# Mutations in a minibinder against USSDB7A

The target was the cytoplasmic protein USSDB7A from Rhodobacterales.

Target sequence: MPISGYVKIDDIKGESKRADHEEEIDVHSISWNVAQRSSANLGSGRSRGRAEISDISVRKFTDAASPYLAQAAMQGKSLPEIVIMARKDSGDTHLDYLQFTLTNAAISGFRILPTPSGTEEQLPEEEVSFTAEKIKMKYVTQADDHSAGAEHEFEYDLVAGA

Starting binder sequence: DDDDEAEELVELDLSATADDDEAQDEIIREFMRFVRALLGLDAPDSDESGFERRFAEAEAKGGDATATLSLEIQSDGTALLSPTLRVRRN

All structures were computed, and every effect on binding is a prediction rather than a measurement.

## The first helix and the pairing strand

The first mutant carried F31M, in the binder's first helix, where Phe31 lay against target Trp32 and Met137. The mutation was predicted to be harmful. Methionine kept only the tryptophan contact and the binder shifted, suggesting that a flexible chain filled this site less well than a phenyl ring.

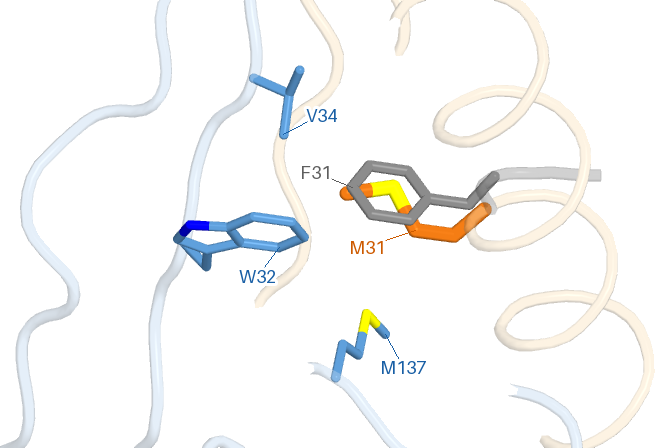
F31M beside target Trp32, Val34 and Met137, with the old side chain gray, the new one orange and target residues blue. Here and below, any dashes link polar atoms that lie close in one sampled model; the text goes by what most predictions agree on, which may be fewer bonds.

L69T altered the binder's third strand, where Leu69 formed a backbone hydrogen bond with target Trp32. It was expected to enhance affinity, and the mutant became the running best. Thr69 paired instead with target Val34, moving the binder along the target strand. Threonine's preference for strands may have favored this new register.

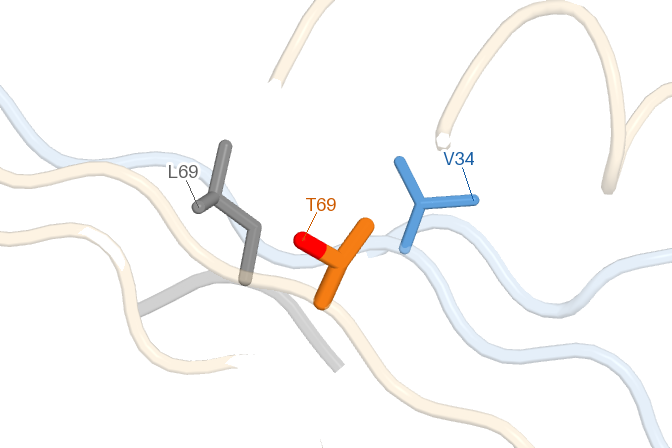
L69T with target Val34, the old binder superimposed on the new pose.

F31L and F55E together replaced binder Phe31, still against target Trp32 and Met137, and second-helix Phe55, which contacted target Gln36, Ser38 and Arg48. The pair was predicted to be very harmful. No reliable binding arrangement emerged, and the loss of either ring could have been responsible.

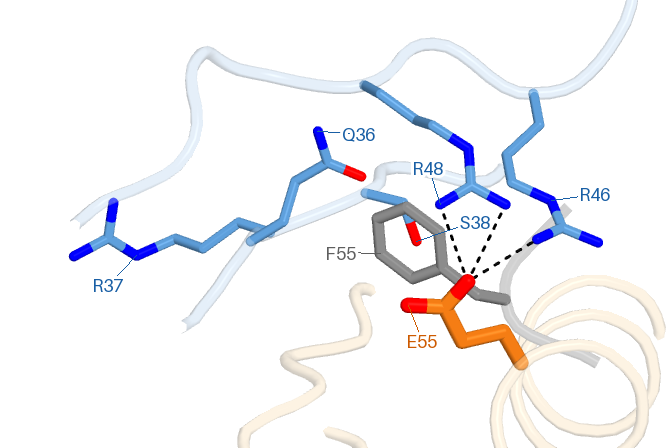
F55E with target Gln36, Arg37, Ser38, Arg46 and Arg48.

T66Y and S75L changed binder Thr66, which grazed target Gln36 and Arg37, and loop residue Ser75, whose backbone bonded to target Ile3 and His28. Affinity was expected to fall. Tyr66 met target Ala35 and Arg37, and Leu75 kept the backbone bonds, but binder Ile73 lost target Ile3, a loss that may have outweighed the new packing.

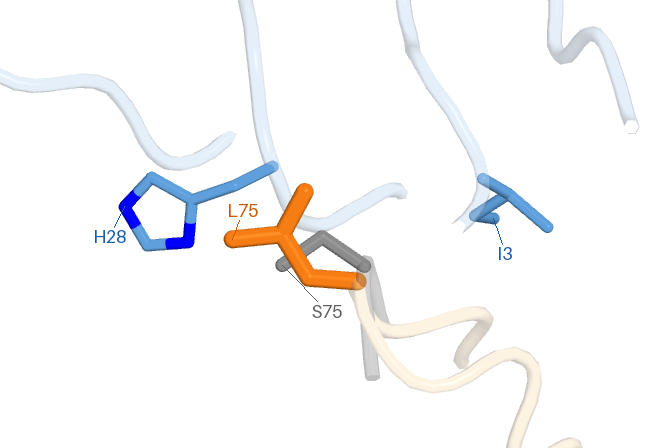
S75L with target Ile3 and His28.

F31L was next combined with I73H. Binder Phe31 touched target Trp32 and Met137, while Ile73 touched target Ile3 and paired with the backbone of target Ile30. This mutant was expected to reduce affinity sharply. It could not be placed with confidence, so contacts offered no way to separate the two effects.

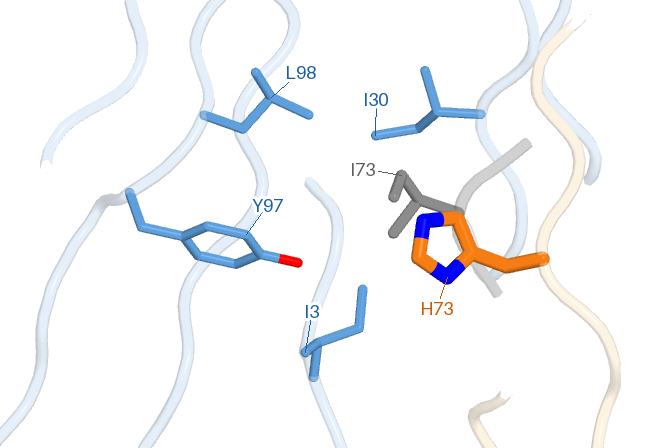
I73H superimposed on the earlier design's pose, with target Ile3, Ile30, Tyr97 and Leu98.

L39E and E72I replaced binder Leu39, which rested on target Ile53 and Tyr156, and Glu72, which hydrogen-bonded to target Ser29 and touched Ser31. The combination was predicted to be harmful. Glu39 gained a hydrogen bond to target Tyr156 but left Ile53, and Ile72 lost the bond to target Ser29. Either a charge in a nonpolar patch or the missing bond could explain this.

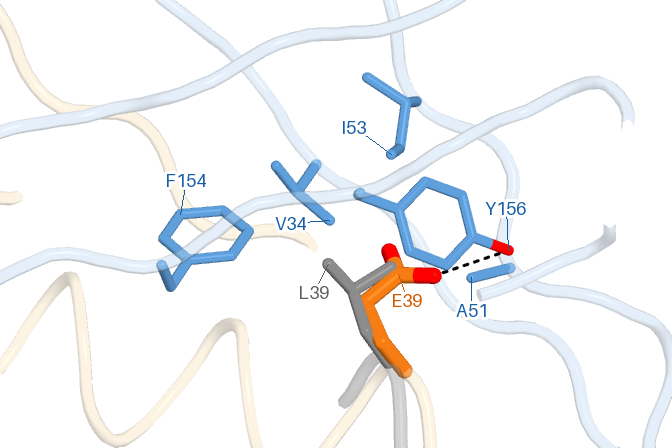
L39E with target Val34, Ala51, Ile53, Phe154 and Tyr156.

F31L was then made alone, removing the binder ring beside target Trp32 and Met137. It was predicted to be very harmful. Again no dependable complex formed, so this mutation could account for both earlier pairs containing it. Hydrophobicity alone apparently could not replace the flat ring.

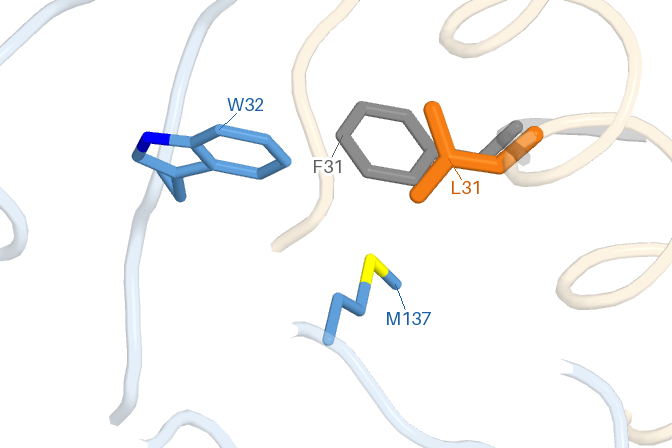
F31L with target Trp32 and Met137.

## The helices and neighboring loops

R36V shortened binder Arg36, a first-helix residue lying against target Phe154. The change was predicted to be harmless, with no clear gain, and was not retained. Valine kept the contact, suggesting that it did not depend on arginine's charge or length.

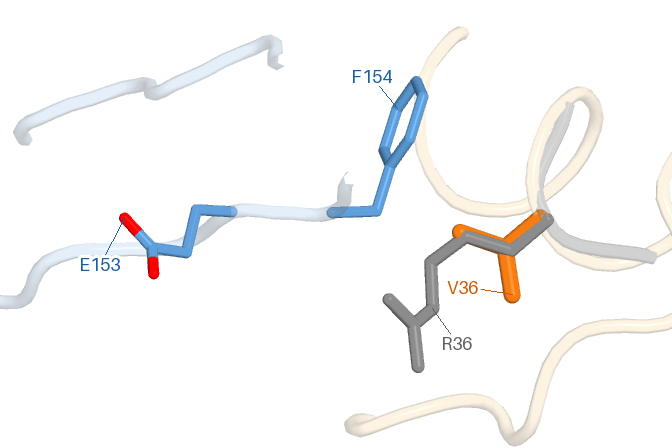
R36V with target Glu153 and Phe154.

I28T and D76H changed binder Ile28, set against target Tyr97 and Tyr139, and loop residue Asp76, which brushed target Met1 and Pro2. Together they were expected to reduce affinity. Thr28 exchanged target Tyr97 for Leu98, and His76 made no lasting contact. A smaller, polar residue may have suited the tyrosines less well, although neither mutation was tested alone.

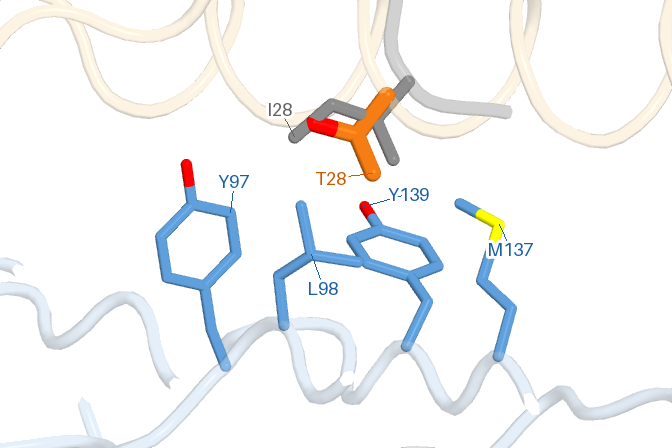
I28T with target Tyr97, Leu98, Met137 and Tyr139.

F55N replaced the binder ring that lay across target Gln36, Ser38 and Arg48. It was predicted to be harmful. Asn55 only skimmed target Gln36 and Ser38, probably because the short amide could not cover the same surface.

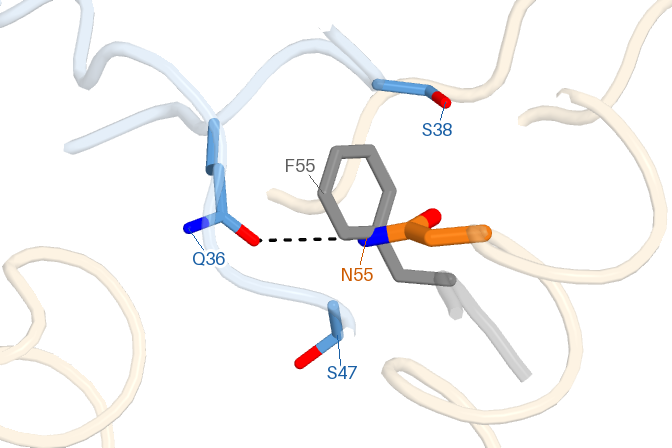
F55N with target Gln36, Ser38 and Ser47, the old binder superimposed on the new pose.

R36K and S75F altered binder Arg36, beside target Phe154, and Ser75, bonded through its backbone to target Ile3 and His28. Lower affinity was expected. Lys36 kept its contact, while Phe75 reached a broad patch including target Val27, Ile30 and Ala86 but lost the backbone bond to Ile3. The first helix also lost packing against target Trp32 and Tyr97, so accommodating the ring may have disturbed the fit elsewhere.

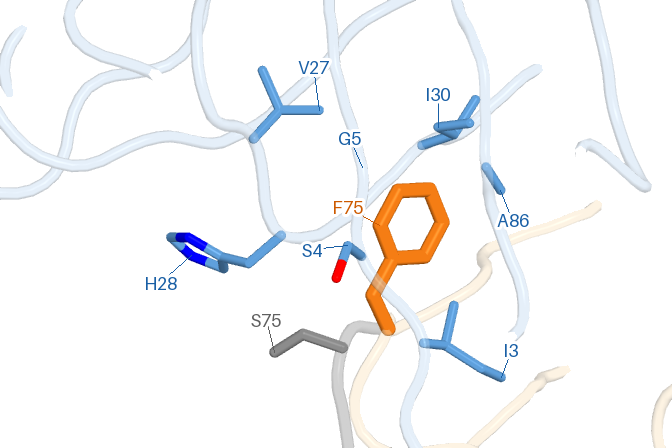
S75F with target Ile3, Ser4, Gly5, Val27, His28, Ile30 and Ala86.

M32F and G63I replaced binder Met32, which contacted target Met137, Tyr139 and His152 through Phe154, and loop residue Gly63, which lightly touched target Ser38, Ala40 and Arg46. The pair was predicted to be helpful and joined L69T in the running best. Phe32 kept most of methionine's partners, and Ile63 made a backbone hydrogen bond to target Ser38. A rigid ring among aromatic neighbors, a less flexible loop, or both may have contributed.

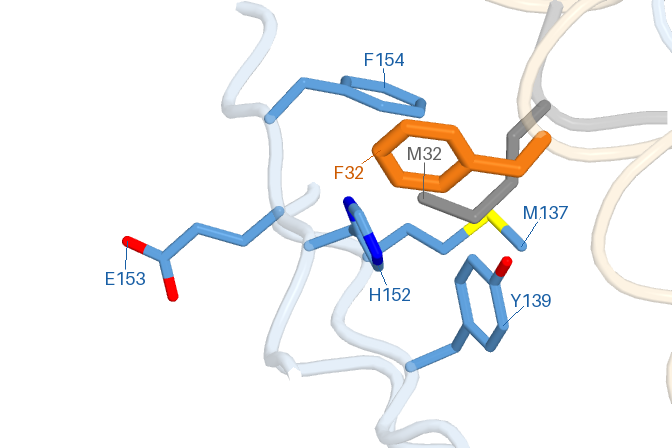
M32F with target Met137, Tyr139, His152, Glu153 and Phe154.

F32M and F55I reverted binder Phe32, lying on target Met137 and His152 through Phe154, and replaced Phe55, now against target Gln36, Arg37 and Ser38. A large reduction in affinity was expected. Met32 retained the same partners, whereas Ile55 had no stable contact. This pointed toward position 55, consistent with F55N, though the reversion may also have mattered.

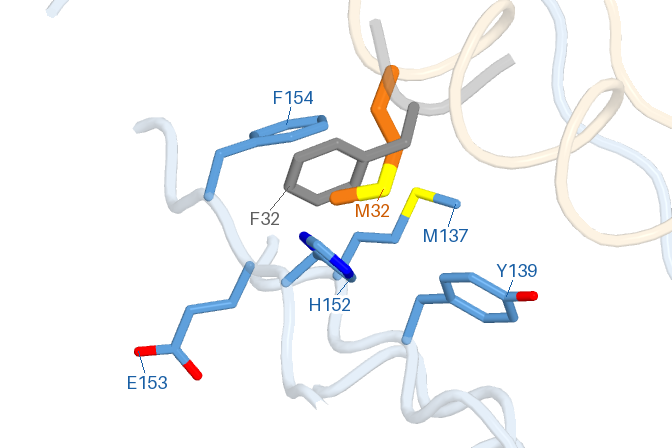
F32M with target Met137, Tyr139, His152, Glu153 and Phe154.

F32L and A65T changed binder Phe32, on that same patch, and Ala65, which paired with the backbone of target Ser38. This mutant was predicted to be very harmful. Thr65 preserved the pairing, but Leu32 no longer reached target His152 or Glu153. Leucine may have underfilled the site, although contacts near the strand's start were also lost.

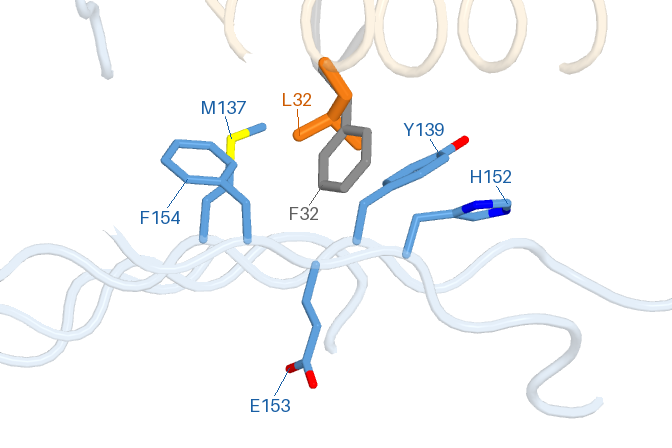
F32L with target Met137, Tyr139, His152, Glu153 and Phe154.

F31W and I63T enlarged the binder ring facing target Trp32 and Met137 and replaced Ile63, whose backbone bonded to target Ser38. They were expected to reduce affinity greatly. Trp31 kept both partners, but binder Val35 lost target Trp32, and Thr63 lost the backbone bond. Crowding by the larger ring and a loosened loop were both plausible causes.

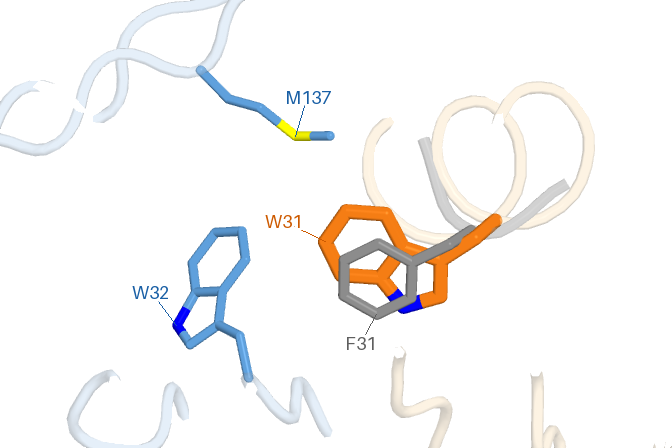
F31W with target Trp32 and Met137.

L41R placed a charge in the loop after the binder's first helix, where Leu41 touched target Phe154. It was predicted to be strongly harmful. Arg41 moved to target Tyr156 and Ala162 and bonded to the backbone of Gly161, while binder Ala37 and Leu38 lost their bonds to target Arg48. The new contacts apparently could not compensate for a less securely anchored helix end.

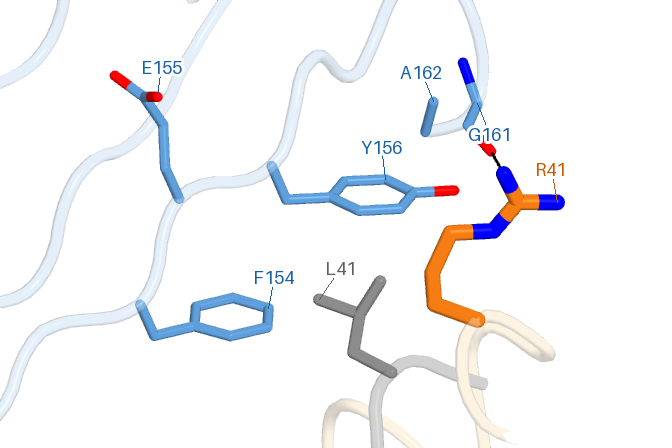
L41R with target Phe154, Glu155, Tyr156, Gly161 and Ala162.

F55A and T69G replaced binder Phe55, resting against target Gln36, Arg37 and Ser38, and third-strand Thr69, paired with the backbone of target Val34. A steep drop in affinity was expected. The mutant had no reliable placement, so contacts could not explain the result. Removal of the ring, a strand made more flexible by glycine, or both may have been responsible.

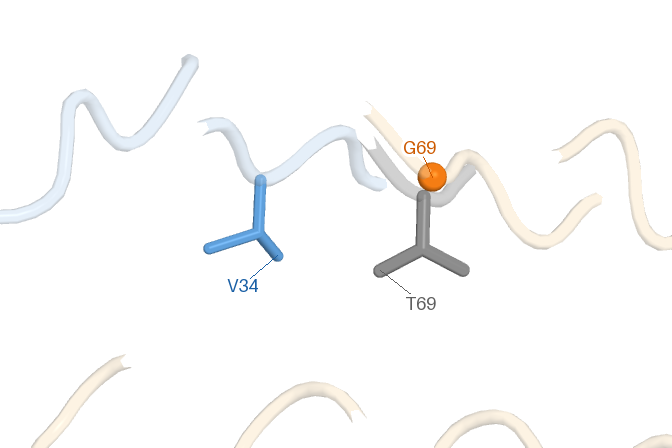
T69G with target Val34.

A37Y and A58L enlarged binder Ala37, whose backbone bonded to target Arg48, and second-helix Ala58, in marginal contact with target Ser38. The pair was expected to enhance affinity and was carried forward. Tyr37 kept the backbone bond and added packing and a side-chain hydrogen bond to target Arg48, while Leu58 remained peripheral. Binder Asp64 also gained a salt bridge to target Arg37, although binder Arg88 came near that same positive charge. The contacts suggested a role for tyrosine, but no mutant isolated it.

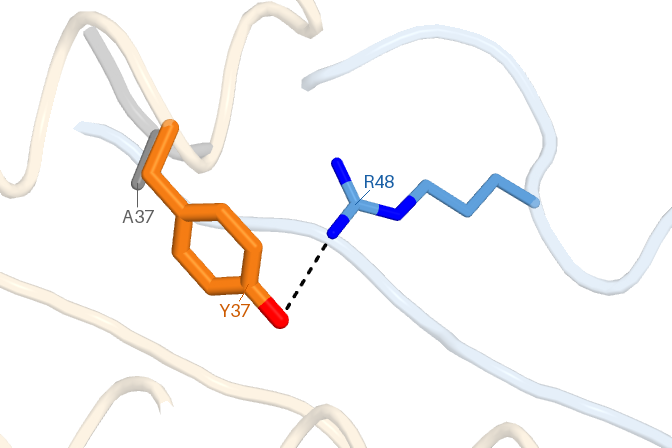
A37Y with target Arg48.

## The assembled interface

The best design overall carried M32F, A37Y, A58L, G63I and L69T, which together were expected to enhance affinity greatly over the start.

Final binder sequence: DDDDEAEELVELDLSATADDDEAQDEIIREFFRFVRYLLGLDAPDSDESGFERRFAELEAKGIDATATTSLEIQSDGTALLSPTLRVRRN

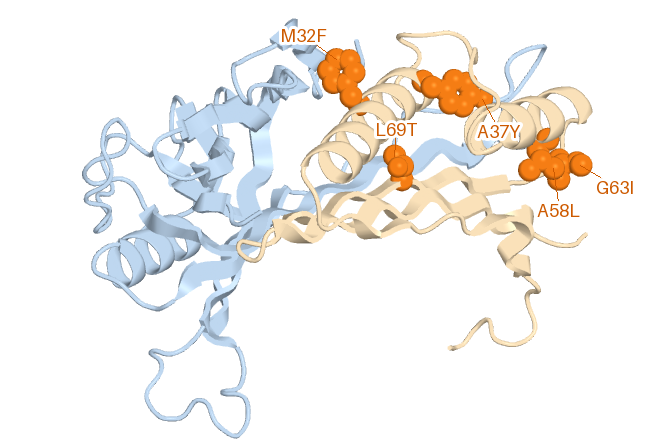
The final complex, with the target pale blue, the binder pale orange and side chains that differ from the start as orange spheres.

The predictions favored a binder that paired its third strand with target Ile30 through Ser38, with threonine at position 69, and laid a nonpolar helix face over target Trp32, Met137 and Phe154. Phenylalanine was preferred at binder positions 31 and 55, where single mutations showed its importance, and probably at 32. Paired mutations also pointed, less certainly, to tyrosine at 37 beside target Arg48, isoleucine at 63, nonpolar side chains at 28 and 39, and a small residue at 75. Position 36 tolerated valine as well as arginine. The predictions argued against replacing the three phenyl rings or putting arginine in place of Leu41 and, more tentatively, against a charge at 39, glycine at 69 or bulk at 75.